# A minibinder for a MarR-family regulator from Fulvimarina manganoxydans

The target is a MarR-family DNA-binding transcriptional regulator from Fulvimarina manganoxydans, possibly one domain of the full protein.

Target sequence: MDILSERSIAFLLFEANQLLESSFMRRFGEEKLSFLQIRIIGRLYIYEGCSQRDLGKAMNLDAMVVSRQVDRLVELDLLERRMSETDRRARRLYLTNRAIALRDDLYKKSMDVMEMALKSAAEDDIQRFKAVLVSFVDNLKQDQFDRETERDRF

Starting binder, 82 residues: MTKEEKIKKAEEFVEELKKKYPQFNDEEFEALRSVFYVFVERSDEMTLEQQKAEFRWRMKFFPDFFPATKEEVEKKLEELEG

A model of the two together, with the target as the first chain:
Amino acid sequence: MDILSERSIAFLLFEANQLLESSFMRRFGEEKLSFLQIRIIGRLYIYEGCSQRDLGKAMNLDAMVVSRQVDRLVELDLLERRMSETDRRARRLYLTNRAIALRDDLYKKSMDVMEMALKSAAEDDIQRFKAVLVSFVDNLKQDQFDRETERDRF
Amino acid sequence: MTKEEKIKKAEEFVEELKKKYPQFNDEEFEALRSVFYVFVERSDEMTLEQQKAEFRWRMKFFPDFFPATKEEVEKKLEELEG
Repeated sequence: MDILSERSIAFLLFEANQLLESSFMRRFGEEKLSFLQIRIIGRLYIYEGCSQRDLGKAMNLDAMVVSRQVDRLVELDLLERRMSETDRRARRLYLTNRAIALRDDLYKKSMDVMEMALKSAAEDDIQRFKAVLVSFVDNLKQDQFDRETERDRF
Repeated sequence: MTKEEKIKKAEEFVEELKKKYPQFNDEEFEALRSVFYVFVERSDEMTLEQQKAEFRWRMKFFPDFFPATKEEVEKKLEELEG
């Protein structure tokens, strides 16, 4: 009897996320960064210059959480805030030279975790898994958008 | 050019790239737009060669996120520098 229900998939995703976090933290612990802080830095390697508000929306974090994490990263000399010369109403987030110096090491450690987690999987299975996860994430983002839009109408 | 004018030209360039690379999505074009925002905002701190080196790093490690060739972006950076 196959008992792999949608609830079983949810439990597996939850467990996978917790194990990924612990695996990353064992490799990143010397940096004295939380997992959330590492995720923020990683996003900014791609989207440097985004506003703090946009960072929070993209990462599904409330404004107070984002503010505390960005404050801490600024204190650690990993981020800086700048008032935009082209949009004076926006504060934008920039990587410091210290954060840039960490990028190769953080990237390699991330790839080591993913390579180990996927080591037994066939390439075709990995691609199907990615496609399902992309769809899964997109559906949940759309649901959140729809619920927020309904609330704003009322 | 002012920083504001450079940003406008960079945004026009990204819109042209959307026509050339329709297979990419909004997030990838946003990542590319971010490159230009950062380099224009930091143009008094970064030389053109430093901008090119930073973009090369991003292309090396995140090639699927930037819908342009290295040559296309570097040429635009040269153009924005004047």

The site on the target spans helical residues Tyr45, Ile46, Tyr47, Ile100, Arg103 and Tyr107, strand residues Arg82, Arg92, Tyr94 and Leu95, and loop residues Glu48, Gly49, Glu85 and Thr86. All structures and binding effects here are computed estimates that would need experimental confirmation. Each trial makes substitutions in the best binder so far, the baseline, and is compared with it.

## Around the target's Glu85 and Glu48

Trial 1. Mutant: Lys3→Arg + Glu4→Leu; predicted classification: affinity-reducing. In binder helix 1, Lys3 packs against target Glu85 and forms a salt bridge with it, while Glu4 grazes target Thr86. Arginine keeps the positive charge, yet the variant cannot be placed reliably on the target. Neither substitution can be singled out.

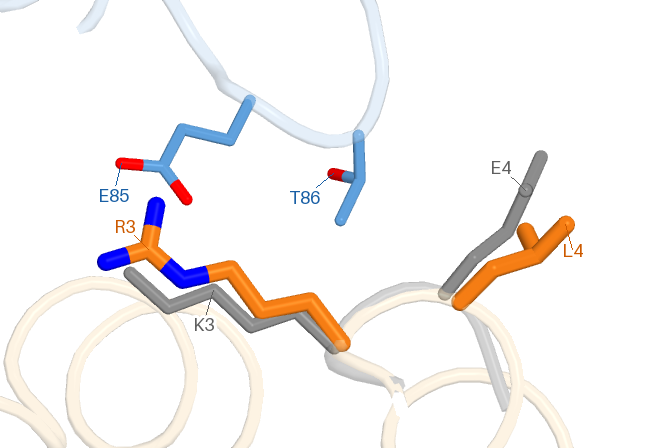
Lys3→Arg + Glu4→Leu overlaid on the baseline pose near target Glu85 and Thr86, with old side chains gray, new ones orange and target residues blue. The close-ups each come from a single predicted structure, whose polar contacts are dashed; the discussion ignores those that don't recur across predictions.

Trial 2. Once Arg58→Ile is made, the predicted interaction with the target is undermined. Arg58, in binder helix 3, forms a salt bridge with target Glu48. Isoleucine has neither the charge nor the reach for this, which may be why no dependable binding arrangement emerges.

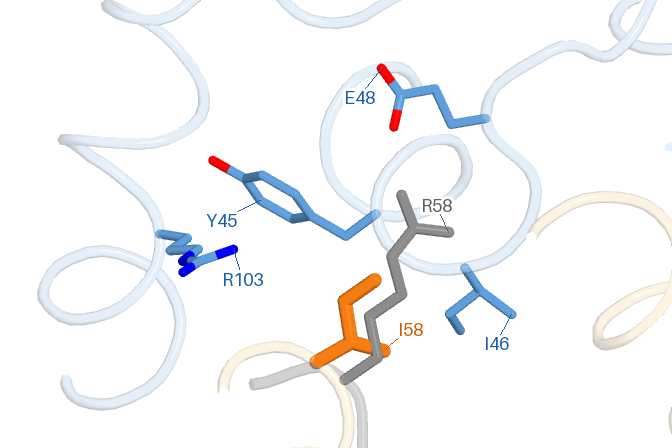
Arg58→Ile overlaid on the baseline pose, with target Tyr45, Ile46, Glu48 and Arg103.

Trial 3. Note: Val38→Asp is expected to weaken the complex. Val38, in binder helix 2, rests against target Glu48 and Tyr94. The variant's position is uncertain, but aspartate would put one carboxylate beside another, so repulsion from Glu48 is a plausible cause. The starting design remains the baseline.

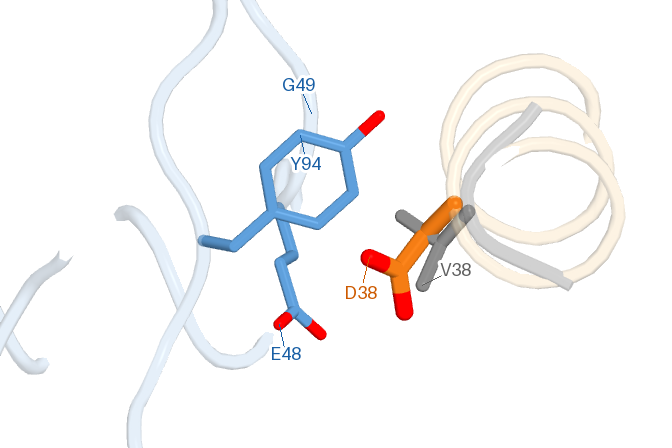
Val38→Asp overlaid on the baseline pose, with target Glu48, Gly49 and Tyr94.

## The middle of helix 2 and the start of helix 1

Trial 4. Predicted affinity for the Tyr37→Glu + Thr69→Val variant goes up sharply. In helix 2, Tyr37 only brushes target Tyr94, whereas Glu37 packs against target Gly49 and Tyr94, hydrogen-bonds to Tyr94 and forms a salt bridge with target Arg92. Position 69, in helix 4, has no lasting target contact before or after.

Elsewhere, binder Ser34 gains a hydrogen bond to the target Ile46 backbone, and binder Glu41 gains packing and a salt bridge with target Arg82. The binder gives up Lys3's salt bridge, Val38's packing on Tyr94 and Glu41's hydrogen bond to target Thr86. The contacts point toward Glu37, though Val69 could contribute through the fold. Both substitutions enter the baseline.

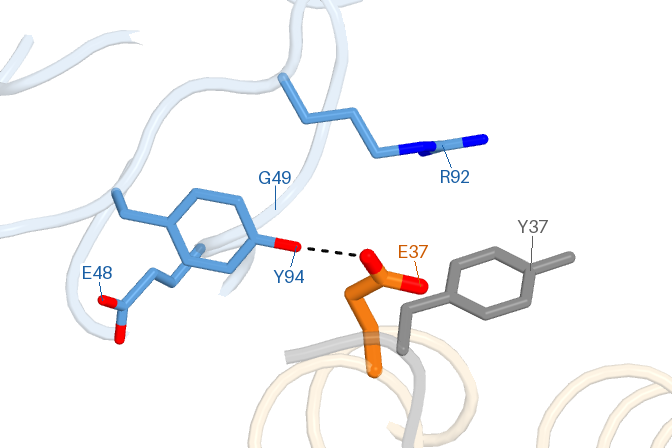
Tyr37→Glu with target Glu48, Gly49, Arg92 and Tyr94.

Trial 5. Ser34→Asp greatly weakens predicted binding. Ser34, in helix 2, lies against target Tyr47 and hydrogen-bonds to the backbone of target Ile46 and Glu48. Aspartate is larger, charged and unable to donate a side-chain hydrogen bond. It probably suits this close approach poorly, and the variant finds no convincing placement.

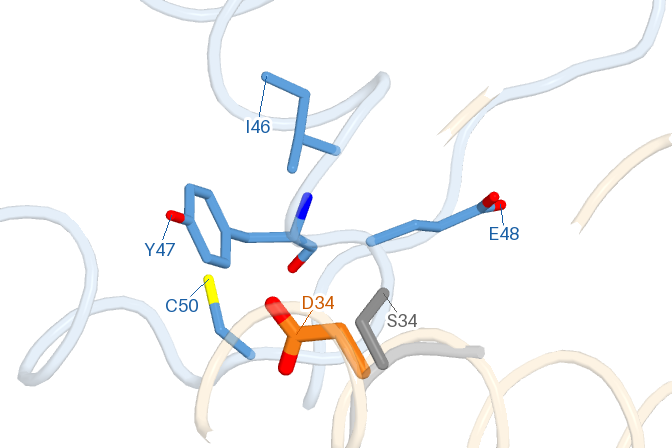
Ser34→Asp overlaid on the baseline pose, with target Ile46, Tyr47, Glu48 and Cys50.

Trial 6. Mutant: Glu4→Ala; predicted classification: affinity-enhancing. Glu4 packs against target Thr86, while Ala4 only skims Glu85 and Thr86. Binder Arg58 gains packing on target Ile46, although binder Glu41 now sits near the like-charged Glu85. Removing an acid beside that acidic loop may help, as may alanine's preference for helices. Ala4 is carried forward.

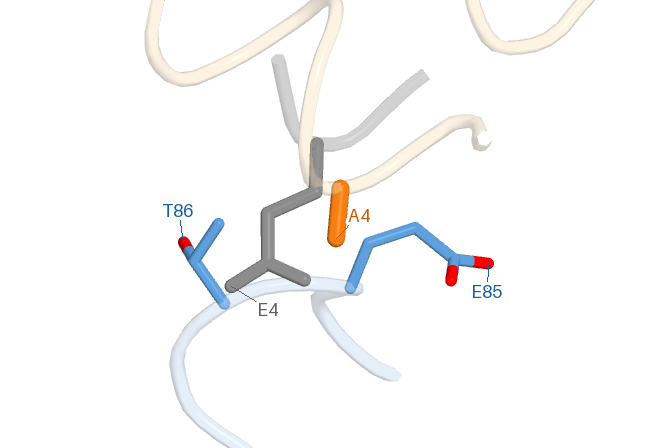
Glu4→Ala with target Glu85 and Thr86.

Trial 7. Once Ser34→Ala is made, the modelled interaction is undermined. Alanine still rests on target Tyr47, but the hydrogen bonds to the backbone of Ile46 and Glu48 disappear. Since the side chains differ only by a hydroxyl, that group appears to be useful.

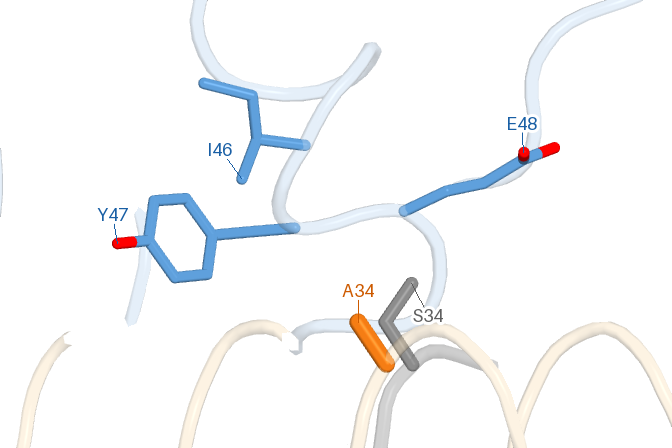
Ser34→Ala with target Ile46, Tyr47 and Glu48.

Trial 8. Note: Ser34→Thr is expected to weaken the complex substantially. Threonine packs against target Tyr47 and Cys50 but makes neither backbone hydrogen bond, despite having a hydroxyl. Its extra methyl may crowd the site and misdirect that group. With aspartate and threonine both costlier than alanine, size seems to matter as well as hydrogen bonding.

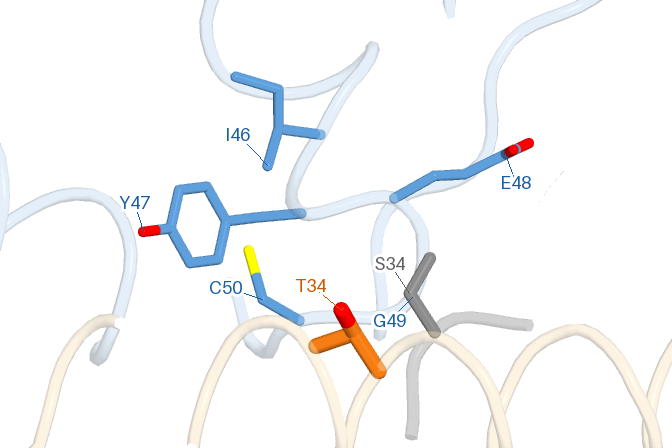
Ser34→Thr with target Ile46, Tyr47, Glu48, Gly49 and Cys50.

## The far end of helix 2 and the face of helix 3

Trial 9. Predicted affinity for the Arg42→Tyr variant goes down steeply. Arg42, in helix 2, forms a salt bridge with target Glu48 and hydrogen-bonds to the target Leu95 backbone, despite lying near the positive target Arg82. A neutral, rigid ring is unlikely to serve both partners, and the complex is left without a well-defined arrangement.

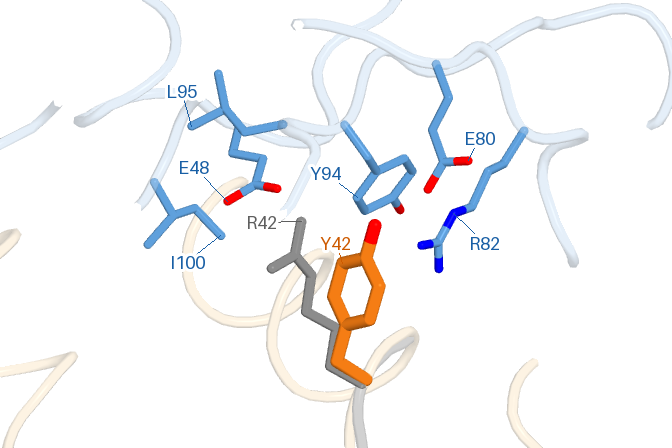
Arg42→Tyr overlaid on the baseline pose, with target Glu48, Arg82, Tyr94 and Leu95.

Trial 10. Trp57→Phe markedly weakens predicted binding. Trp57, in helix 3, packs against target Tyr45, Arg103 and Tyr107. Phenylalanine keeps the latter two but loses Tyr45, suggesting that the broader indole ring is needed to span this patch.

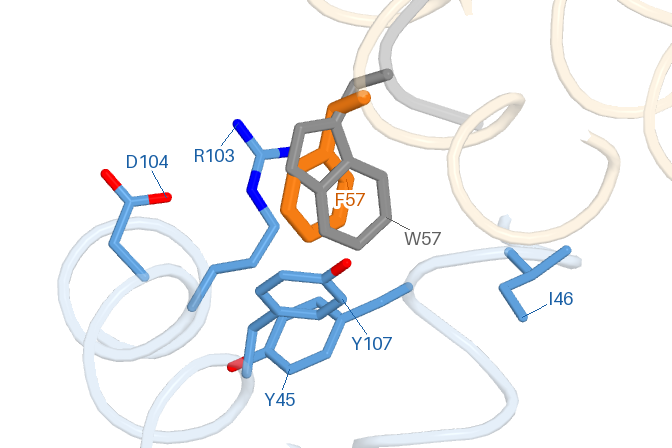
Trp57→Phe with target Tyr45, Ile46, Arg103, Asp104 and Tyr107.

Trial 11. Mutant: Glu41→Lys; predicted classification: affinity-reducing. Both side chains at this helix 2 position pack against target Arg82 and Tyr94, but lysine turns the salt bridge with Arg82 into a like-charge encounter. That probably outweighs relief from the repulsion with target Glu85. Binder Lys3 and Arg58 also lose packing contacts, while binder Glu37 gains one with Tyr94.

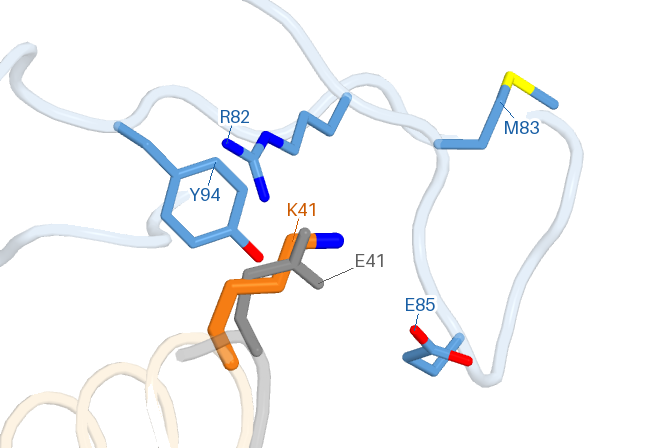
Glu41→Lys with target Arg82, Met83, Glu85 and Tyr94.

Trial 12. Once Val38→Ser is made, the predicted interaction is strengthened. Serine packs against target Glu48 just as valine does. Binder Glu37 gains a hydrogen bond from its backbone to target Tyr94, and binder Ala4 settles against target Glu85. A small, neutral, polar side chain may let the helix seat better without the repulsion suspected for aspartate. Ser38 joins the baseline.

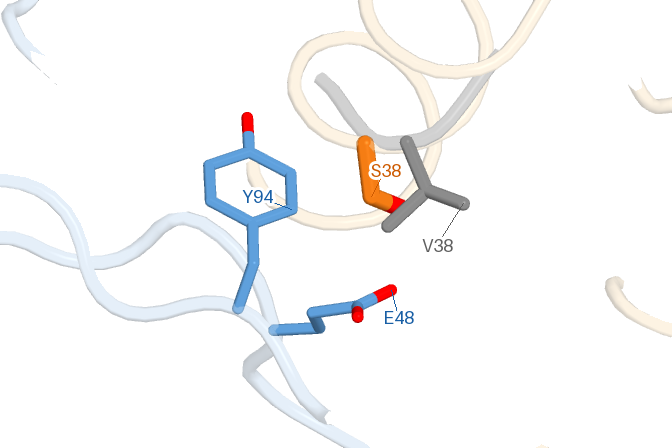
Val38→Ser with target Glu48 and Tyr94.

## A binder loop and the contacts along helices 2 and 3

Trial 13. Note: Asn25→Ser is expected to leave the complex essentially unchanged. Neither side chain at this binder loop position keeps contact with the target, consistent with the neutral result. The baseline retains Asn25.

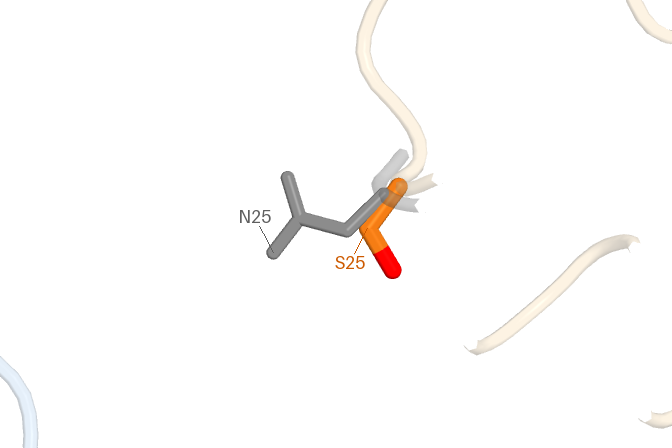
Asn25→Ser, with no target residue close enough to be drawn.

Trial 14. Predicted affinity for the Glu37→Asp + Glu41→Gln variant stays about the same. The shorter Asp37 hydrogen-bonds to and packs on target Tyr94 but loses target Gly49 and Arg92. Gln41 stays against Tyr94, trades the salt bridge with target Arg82 for a hydrogen bond, and removes the like charge near target Glu85.

Binder Ser38 swaps packing on target Glu48 for a hydrogen bond, binder Trp57 picks up target Tyr107, and binder Ile7 leaves target Thr86. Gains and losses may cancel, so neither salt bridge appears indispensable in this combination. The baseline is unchanged.

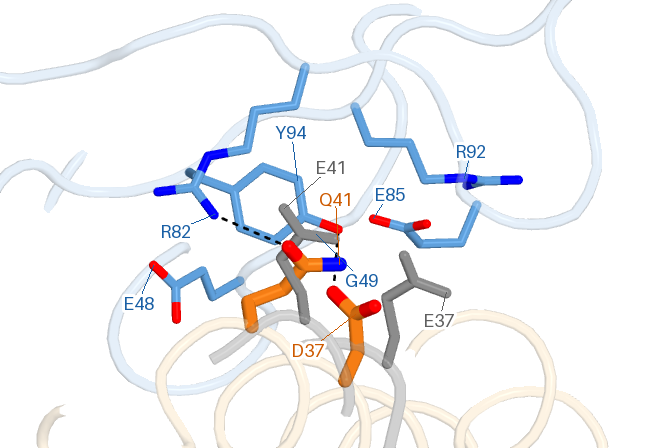
Glu37→Asp + Glu41→Gln with target Glu48, Gly49, Arg82, Glu85, Arg92 and Tyr94.

Trial 15. Glu37→Lys severely weakens predicted binding. Lysine loses the contacts with target Gly49 and Tyr94 and places a positive charge near target Arg92. Binder Ala4 and Ile7 also lose their packing on the target's Glu85–Thr86 loop, and new contacts from binder Ser38 and Trp57 do not compensate. Given the aspartate variant, repulsion and the loss of Tyr94 seem likelier causes than the missing salt bridge alone.

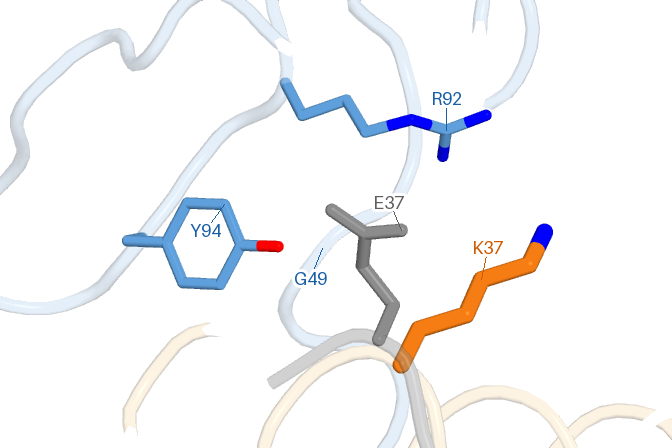
Glu37→Lys with target Gly49, Arg92 and Tyr94.

Trial 16. Mutant: Arg42→Trp + Trp57→Gln; predicted classification: strongly affinity-reducing. The pair removes the arginine that links target Glu48 to the Leu95 backbone and the ring that covers target Tyr45 and Arg103. No reliable placement is found. Both positions are sensitive in earlier trials, so either substitution or both could be responsible.

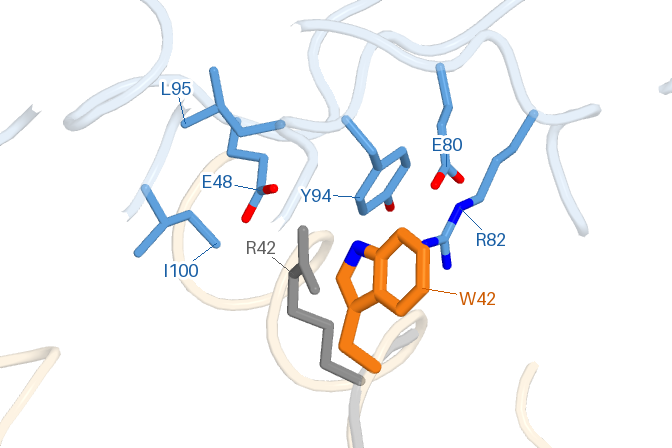
Arg42→Trp overlaid on the baseline pose, with target Glu48, Arg82, Tyr94 and Leu95.

Trial 17. Once Glu37→Asp + Arg58→Met is made, the modelled interaction is heavily undermined. In the baseline, Glu37 engages target Gly49, Arg92 and Tyr94, while Arg58 packs on target Ile46, hydrogen-bonds to the target Tyr45 backbone and pairs with target Glu48. The variant's position is unresolved. Methionine cannot replace those polar interactions, and Asp37 is tolerated alongside Gln41, so suspicion falls on Met58, though this trial does not isolate it.

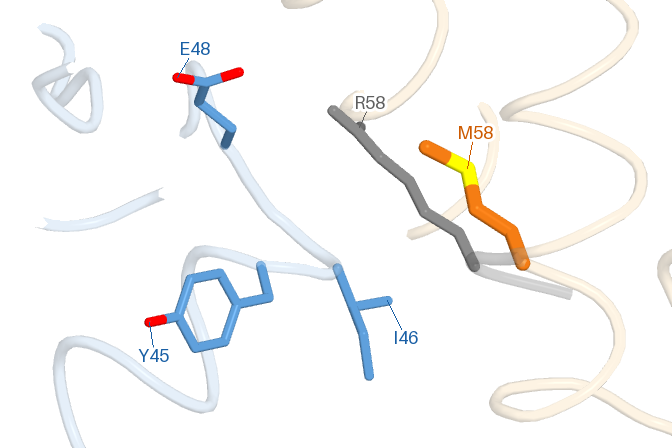
Arg58→Met overlaid on the baseline pose, with target Tyr45, Ile46 and Glu48.

## The whole interface

The best design overall comes from trial 12 and carries Glu4→Ala + Tyr37→Glu + Val38→Ser + Thr69→Val. It is predicted to bind far better than the starting design, with a confidently modelled interface.

Final sequence: MTKAEKIKKAEEFVEELKKKYPQFNDEEFEALRSVFESFVERSDEMTLEQQKAEFRWRMKFFPDFFPAVKEEVEKKLEELEG

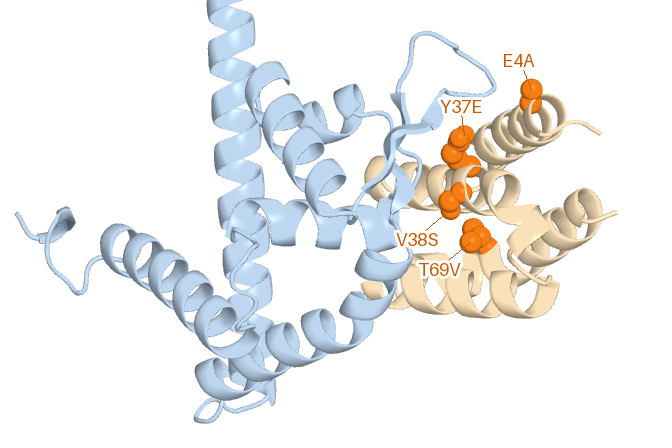
The final complex, with the target pale blue, the binder pale orange and side chains that differ from the start as orange spheres.

The predictions favor an interface carried by binder helices 2 and 3. Arginines at binder positions 42 and 58 pair with target Glu48 and reach the target backbone, and every variant that replaces either with a hydrophobic or aromatic residue fares worse. Tryptophan is preferred at 57, against target Tyr45 and Arg103, with binder Phe61 and Phe62 covering target Ile46 nearby.

Facing target Arg92, Tyr94 and Arg82, the predictions favor glutamates at binder positions 37 and 41. Aspartate at 37 with glutamine at 41 does about as well, whereas lysine should be avoided at either.

Where the binder approaches most closely, small uncharged side chains are favored. Serine outperforms alanine, threonine and aspartate at 34, although in the final model it only packs on target Tyr47, without the earlier backbone hydrogen bonds. Serine is also preferred at 38, and alanine at 4. Acidic residues at these two positions, beside target Glu48 and Glu85 respectively, are best avoided.